# Reshaping a minibinder against a Spirosoma HEPN domain protein

An arginine stands out on the helical surface examined here, its long, positively charged side chain lying beside a tyrosine and near a pair of isoleucines. It belongs to the target, a RiboL-PSP-HEPN domain-containing protein from Spirosoma, whose sequence below may cover only one domain.

Target sequence: MKDIVEQLFTKAQAHKESYNTFSDRDIRTSFFGTMVNQCATVHINLTINERYIEEGSKACRTLFANDQGRVDNYKHHFTQNCRELIVEAALFQSELVFRTLSANLTGNDIYDGSTLPQLVSRLFVDTENNWQKEESKLVILLSTIRNTIHTGGVYFKKTAGDTKDFKGNNYTFTYGKPPTFSEGITILDLVSEFFDAMKVLFDSPNIASIGPLEHPNYHAIEE

Starting binder sequence: SSYKEKIIEELKEIMRKLRRKGTRSSYQLVQIIKILIKIVKDDDDDDEDDLEDIADIVKILERAL

Predicted complex (target, then binder):
């Protein structure tokens, strides 16, 4: 897991740097800058778990009484939480980006009642073929995975189930069962593709022609 | 030791730079750095190899700047 998080970190950093003519407050730079920080956060926490807890360290003695069963259970849940945090951060930040871009392009309010599929269809348009781009399929797939996480890791939306396709692969959701592909490295590979999809969006003619545009949450936070 | 103090000063410098960015994700890293400083300070006579692990984390943090 740590190796793929390093790859995500490196990709997010490279994509951020491709927008270095914009300020850190710009919606393009800020999206990838946030992904850099989230990947760094997860990478650091994985490093701490690997080196401070697994090797019978001071933390292992004091927190788990050297009980390997407790350590293994903790690491299992921690690893799951790290994957979910990356997926949630990517989708939450991208939804703000989609709403900001849509409002800029349409002149509507940022919260105009559009659903995520409507925003994605509006932004990821292939005007020559009128087909939904592979990037938009990926956003919908990841959103379905995120929603399944919110229902306890089990798919309960449609009793008939559902199948999403992306780049020639089928991702099947079965009612009452956890998706087999939402665990492990598969979900993080999809996040890697999602960073590329966001770059394709930012580089598309309509979006690239937008001048500097601040991220709505940049006026952040305290003090 | 002076190596321990050097790591703490590097962590403080990174924390100061992240606070200047002022974003929510940068403040999350600031909270992690506060924990790392405490770990380094509370490391009594532990192996210098543990401090090398923290030094590797400093490199990750520098890349995030």
């Amino acid at each position: 897991m740590k190796d793929i998080v390093e790859q995500l970190f490196t990709k997010a950093q490279a994509h951020k740097e491709s927008y270095n003519t914009f300020s850190d407050r710009d919606i393009r730079t800020s999206f990838f800058g946030t992904m850099v920080n989230q990947c760094a956060t997860v990478h650091i926490n994985l490093t701490i778990n690997e080196r401070y807890i697994e090797e019978g360290s001071k933390a292992c003695r004091t927190l788990f009484a050297n009980d390997q069963g407790r350590v293994d259970n903790y690491k299992h849940h921690f690893t799951q939480n790290c994957r979910e945090l990356i997926v949630e951060a990517a989708l939450f930040q991208s939804e703000l980006v989609f709403r900001t871009l849509s409002a800029n392009l349409t002149g509507n309010d940022i919260y105009d009642g559009s659903t995520l599929p409507q925003l994605v269809s509006r932004l990821f348009v292939d005007t020559e073929n009128n087909w939904q781009k592979e990037e938009s399929k990926l956003v919908i797939l990841l959103s379905t995975i995120r929603n399944t996480i919110h229902t306890g890791g089990v798919y309960f939306k449609k009793t008939a189930g559902d199948t999403k396709d992306f780049k020639g692969n089928n991702y099947t959701f079965t009612y009452g069962k956890p998706p087999t592909f939402s665990e492990g490295i598969t979900i993080l590979d999809l996040v890697s593709e999602f960073f590329d999809a966001m770059k394709v969006l930012f580089d598309s003619p309509n979006i690239a022609s937008i001048g500097p545009l601040e991220h709505p949450n940049y006026h952040a936070i305290e003090e | 030791s002076s190596y321990k103090e050097k790591i703490i000063e590097e962590l403080k410098e990174i924390m100061r730079k992240l606070r200047r960015k002022g974003t929510r994700s940068s403040y999350q890293l600031v909270q992690i750095i506060k924990i790392l400083i405490k770990i380094v300070k509370d490391d009594d006579d532990d192996d210098e190899d543990d401090l090398e692990d923290i030094a590797d984390i400093v490199k990750i943090l520098e890349r995030a700047l």

All structures and binding changes described here were computed, and none was measured in an experiment. The binder had 65 residues and three helices, and at the outset it had no reliable placement on the target. Each variant was built from, and compared with, the best design so far, called the working design.

## L29I and L65K

Together, L29I and L65K were predicted to impair binding. The first moved a side-chain branch closer to the backbone in helix 2, and the second put a charge on the binder's C-terminal residue. The binder's placement was uncertain both before and after, so contacts could not explain the decline.

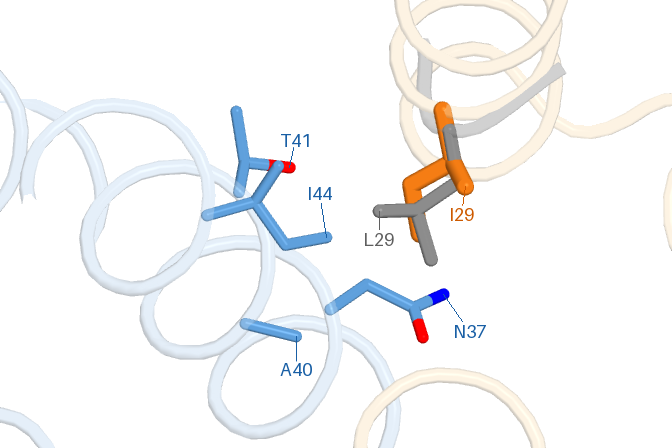
L29I near target N37, A40, T41 and I44, with the old side chain in gray, the new one in orange and target residues in blue. Each close-up shows one of several predicted models, with close polar atoms joined by dashes; the text counts only contacts that most of the models share.

## R24G and Y27N

The pair R24G and Y27N was computed to be neutral. Helix 2 gave up a positive charge and an aromatic ring, but the binder still found no definite site. The pair was not kept.

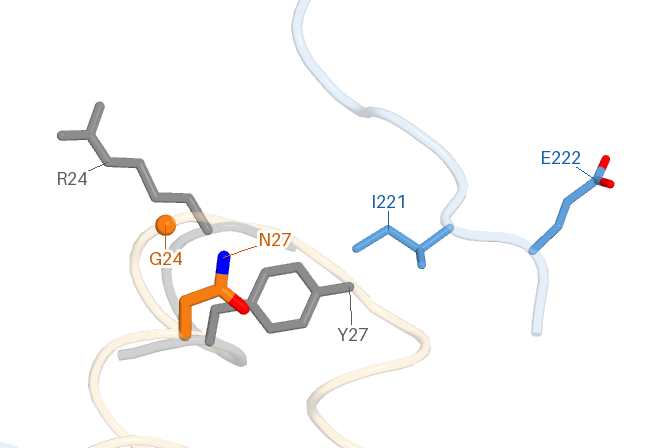
R24G and Y27N with target I221 and E222.

## K21E, S26L and A64N

Combining K21E, S26L and A64N was expected to reduce affinity. These changes reversed a charge in helix 1, added a hydrophobic group to helix 2 and put an amide in helix 3. Without a trustworthy complex, none could be singled out.

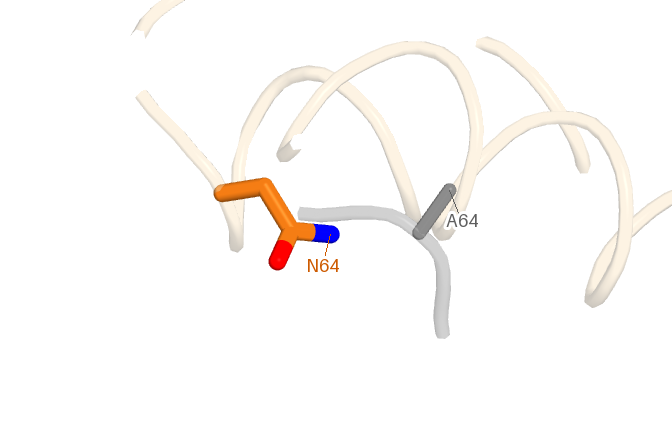
A64N, with the old binder superimposed on the new pose and no target residue close enough to draw.

## K21I

On its own, K21I was computed to be unfavorable. It replaced a flexible, charged side chain in helix 1 with a branched hydrocarbon. Docking remained uncertain and offered no explanation, and the starting sequence stayed as the working design.

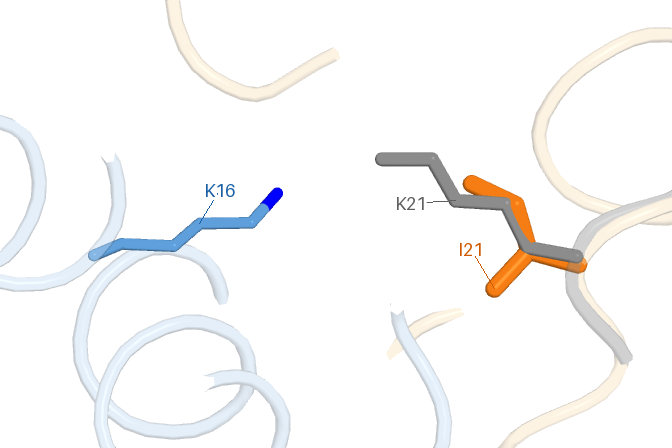
K21I with target K16.

## L51W and I60L

L51W with I60L was predicted to improve binding greatly. The binder now settled into a defined position, with both new helix 3 residues touching the target. Binder W51 lay against target R51, while binder L60 nestled among target E6, F9, A40 and H43.

A tryptophan ring offers a broad face for an arginine to rest on, and leucine branches farther from the backbone than isoleucine, which may have suited the recess beside F9. Either change or both could have been responsible. This variant became the working design.

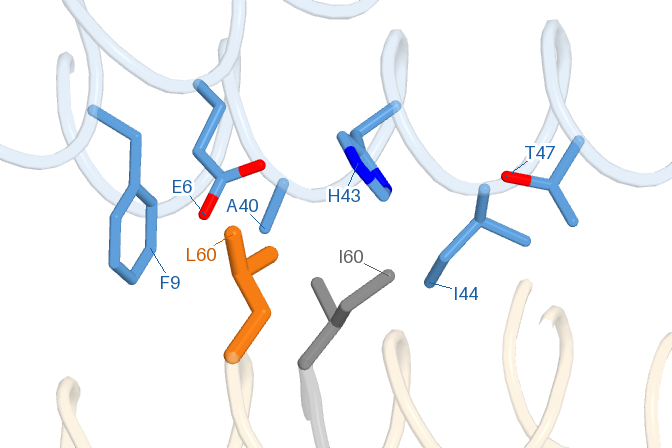
I60L with target E6, F9, A40, H43, I44 and T47.

## R19Q and L29V

A large loss of affinity was expected from R19Q and L29V. Binder position 19, in helix 1, made no consistent target contact with either side chain. In helix 2, L29 had touched target N37 and A40, but the shorter valine reached only N37, and binder I32 also lost touch with target T41. Looser packing was a plausible cause, although an indirect effect of R19Q could not be excluded.

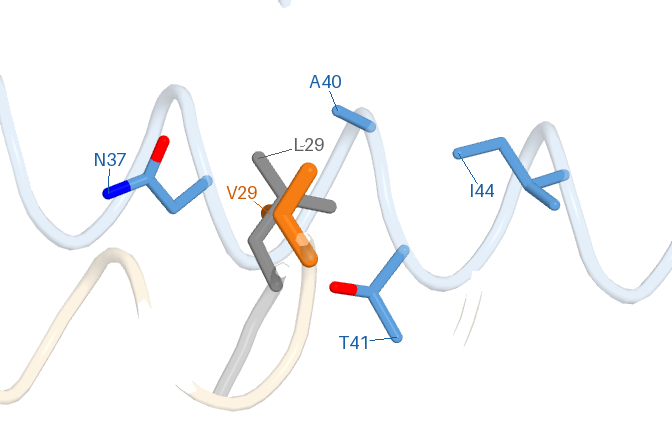
L29V with target N37, A40, T41 and I44.

## D50Y and I54W

D50Y and I54W together were computed to be highly unfavorable. Both helix 3 positions had engaged target R51, D50 through a backbone hydrogen bond and I54 through packing. With the aromatic replacements, the binder no longer docked reliably. The rings may have crowded a region already occupied by binder W51, and losing a negative charge near the arginine may also have mattered.

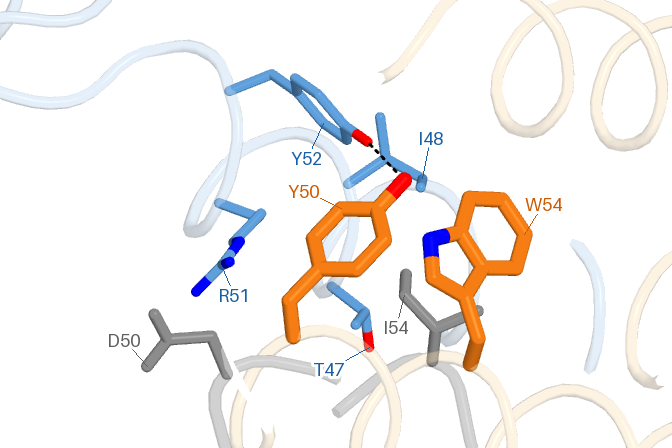
D50Y and I54W with target T47, I48, R51 and Y52.

## I32T and A64E

Introducing I32T and A64E was predicted to impair binding. Binder I32 in helix 2 had rested on target T41 and I44, and A64 in helix 3 on target F9. The variant bound in a different orientation, with T32 hydrogen bonding to target N45 and N49 and touching I48, and E64 lying against I44. Making two nonpolar contact residues polar may have undermined the earlier arrangement, and the new hydrogen bonds apparently did not compensate.

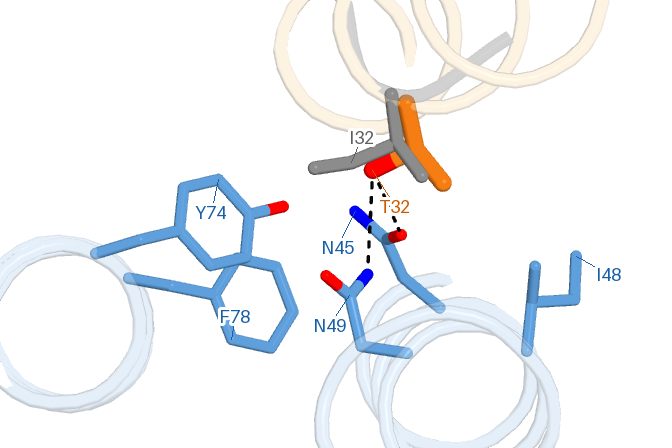
I32T with target N45, I48, N49, Y74 and F78, the old binder superimposed on the new pose.

## A64D

The single change A64D was expected to reduce affinity sharply. The alanine's methyl group had sat against target F9, whereas with aspartate the complex lost its defined arrangement. A carboxylate is costly to shield from water beside a nonpolar ring, so this spot probably preferred a small, uncharged residue. That reading also fitted the variant containing A64E.

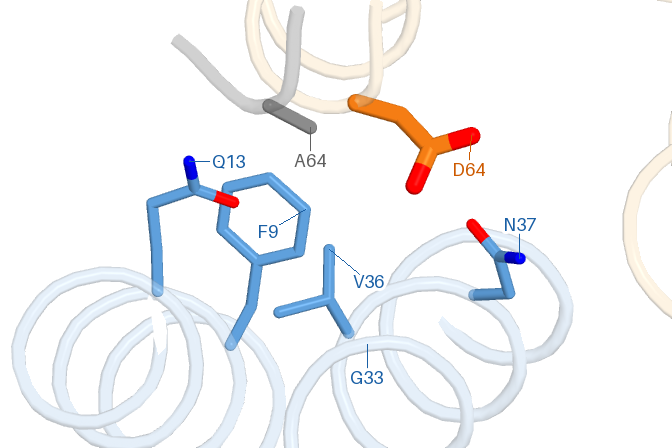
A64D with target F9, Q13, G33, V36 and N37.

## S26L

S26L, this time alone, was computed to be strongly unfavorable. The helix 2 serine had formed a hydrogen bond with target N37, and with leucine the binder had no dependable placement. Leucine lacks a hydroxyl and takes more room, so either the lost bond or crowding could have been at fault.

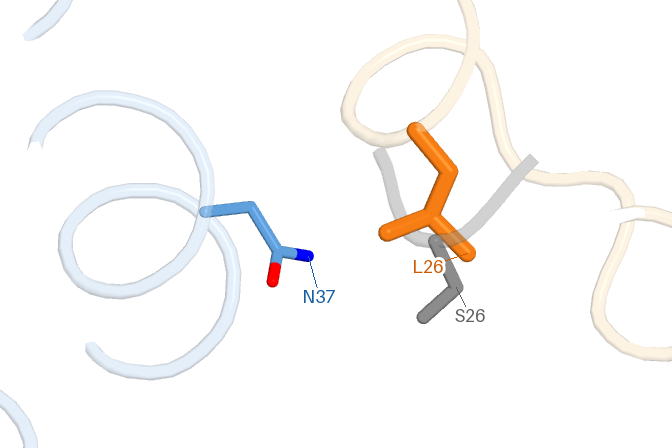
S26L with target N37.

## I39L

I39L was predicted to improve binding. This helix 2 position touched target I48 and Y52 both before and after, and the gains appeared nearby: binder I32 reached target N45, and binder L36 met target I44. Leucine preserved the hydrophobic character while changing the shape, which perhaps let the helix sit more closely. It was carried into the working design.

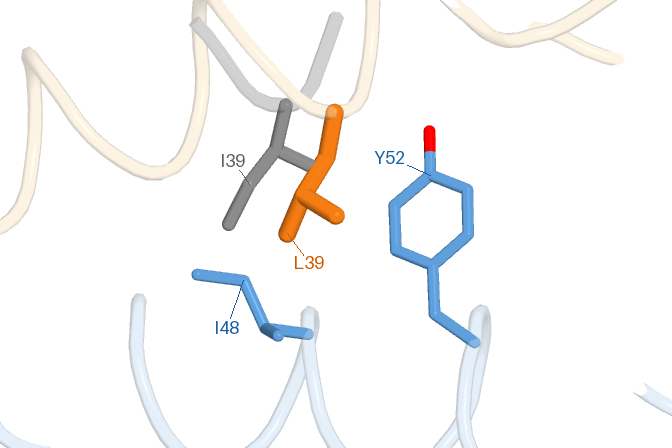
I39L with target I48 and Y52.

## I32A, D42E and D45S

The combination of I32A, D42E and D45S was expected to enhance affinity. Binder I32 had by now been touching target T41, I44, N45 and I48, and the alanine retained only I44. Later in helix 2, E42 grazed target K58, where D42 had made no lasting contact. In the following loop, position 45 only brushed target R51 as either aspartate or serine.

Alanine may have eased a tight fit, and the longer glutamate may have felt some attraction to the lysine, but the contacts did not clearly explain the gain. All three changes entered the working design together.

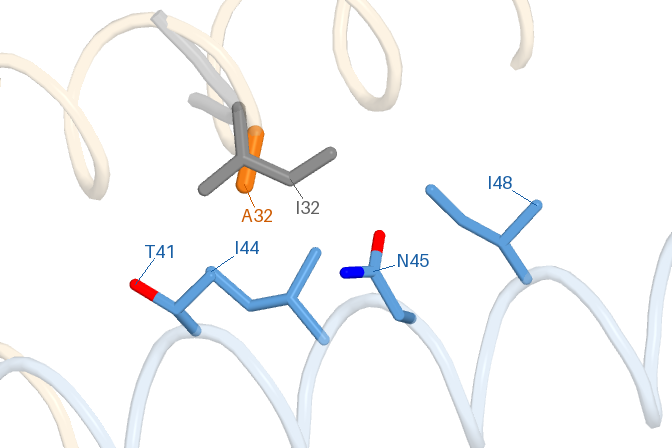
I32A with target T41, I44, N45 and I48.

## R24Y

No appreciable change in binding was predicted for R24Y. Neither arginine nor tyrosine held a stable target contact from this helix 2 position, so the ring seemed to have nothing to add. R24 was retained.

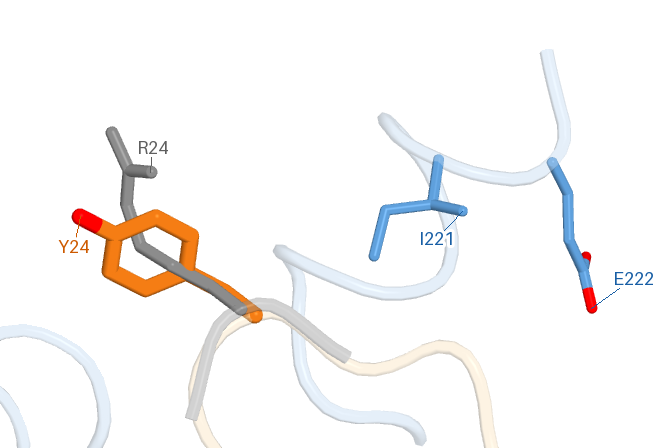
R24Y with target I221 and E222.

## T23H and L29G

Pairing T23H with L29G was predicted to impair binding severely. Binder loop position 23 lay against target Y218 as either threonine or histidine. Glycine, however, gave up L29's packing against target N37, A40 and T41, offering only a backbone hydrogen bond to T41, and binder L36 lost contact with target I44. An emptied space and a more flexible helix were likely contributors, though the histidine's share remained unknown.

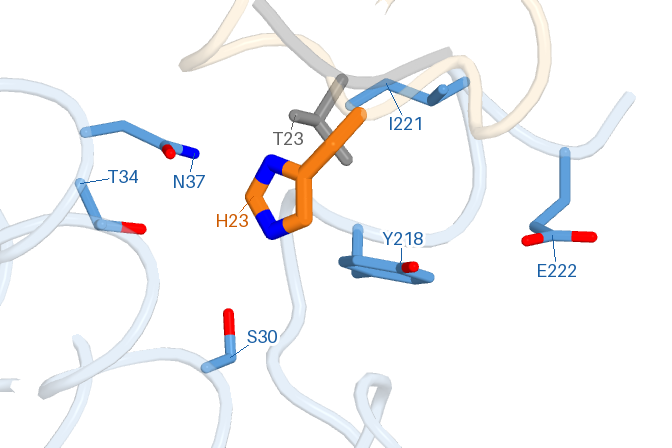
T23H with target S30, T34, N37, Y218, I221 and E222.

## L29I and R63F

L29I, now joined by R63F, was computed to be unfavorable. Isoleucine kept contact with target N37 and A40 but missed T41. In helix 3, R63 had packed against target F9, hydrogen bonded to T10 and shared a backbone hydrogen bond with Q13, whereas phenylalanine merely touched Q13.

Binder S25, L36 and L60 also lost contact with target T34, I44 and A40, respectively. Both the altered branching and the missing polar group could have loosened the fit.

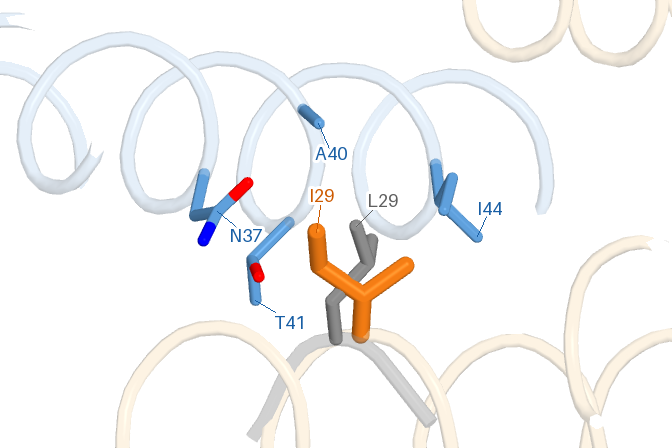
L29I with target N37, A40, T41 and I44.

## D44L

D44L was expected to leave affinity about the same. This binder loop position had no persistent target partner as aspartate or leucine. Binder L61 lost contact with target I44, and R63 with target F9, at no evident cost. The change was not adopted.

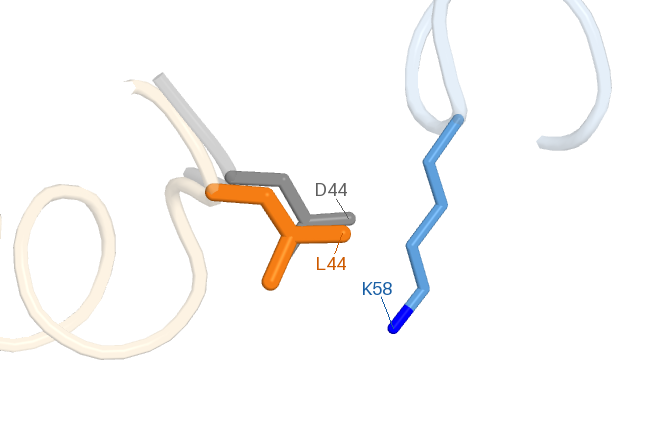
D44L with target K58.

## The resulting design

The best design overall was the variant that introduced I32A, D42E and D45S, and it also carried L51W, I60L and I39L. Its interface was modelled with confidence, and it was predicted to bind far better than the starting sequence.

Final binder sequence: SSYKEKIIEELKEIMRKLRRKGTRSSYQLVQAIKILIKLVKEDDSDDEDDWEDIADIVKLLERAL

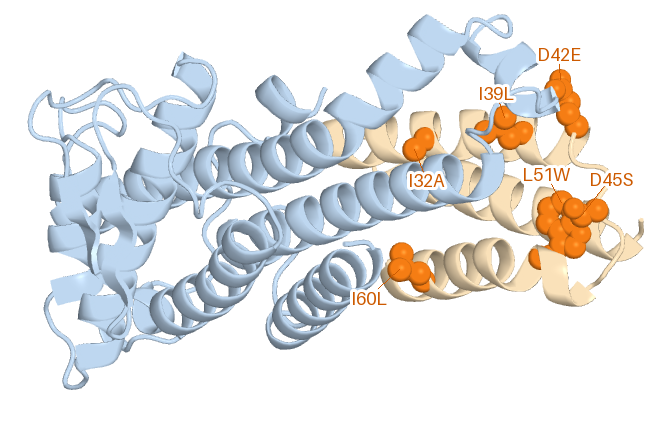
The whole final complex, with the target in pale blue, the binder in pale orange and side chains that differ from the start as orange spheres.

## What this target wants from a binder

The predictions favored nonpolar side chains from binder helices 2 and 3 along the target stretch from N37 to Y52. Binder L29 covered N37, A40 and T41, while A32, L36, I57 and L61 gathered around I44, and L39 met I48 and Y52. Near target F9, the preferred design had leucine at 60, alanine at 64 and an arginine at 63 that hydrogen bonded to T10.

Target R51 was surrounded by both packing and charge, with binder W51 and I54 against it and D43 and D53 forming salt bridges. At the other end, small polar residues suited target N37: binder S26 hydrogen bonded to it in an earlier model, and S25 in the final one. Nearby, binder Q28 hydrogen bonded to target Q38, and T23 rested on Y218.

The clearest things to avoid, according to the predictions, were aspartate at binder position 64 and leucine at 26. Variants that replaced L29, removed R63 or put aromatic rings at 50 and 54 also fared worse, though each carried more than one change. Hydrophobic bulk at 24 or 44, away from any consistent contact, brought no computed benefit.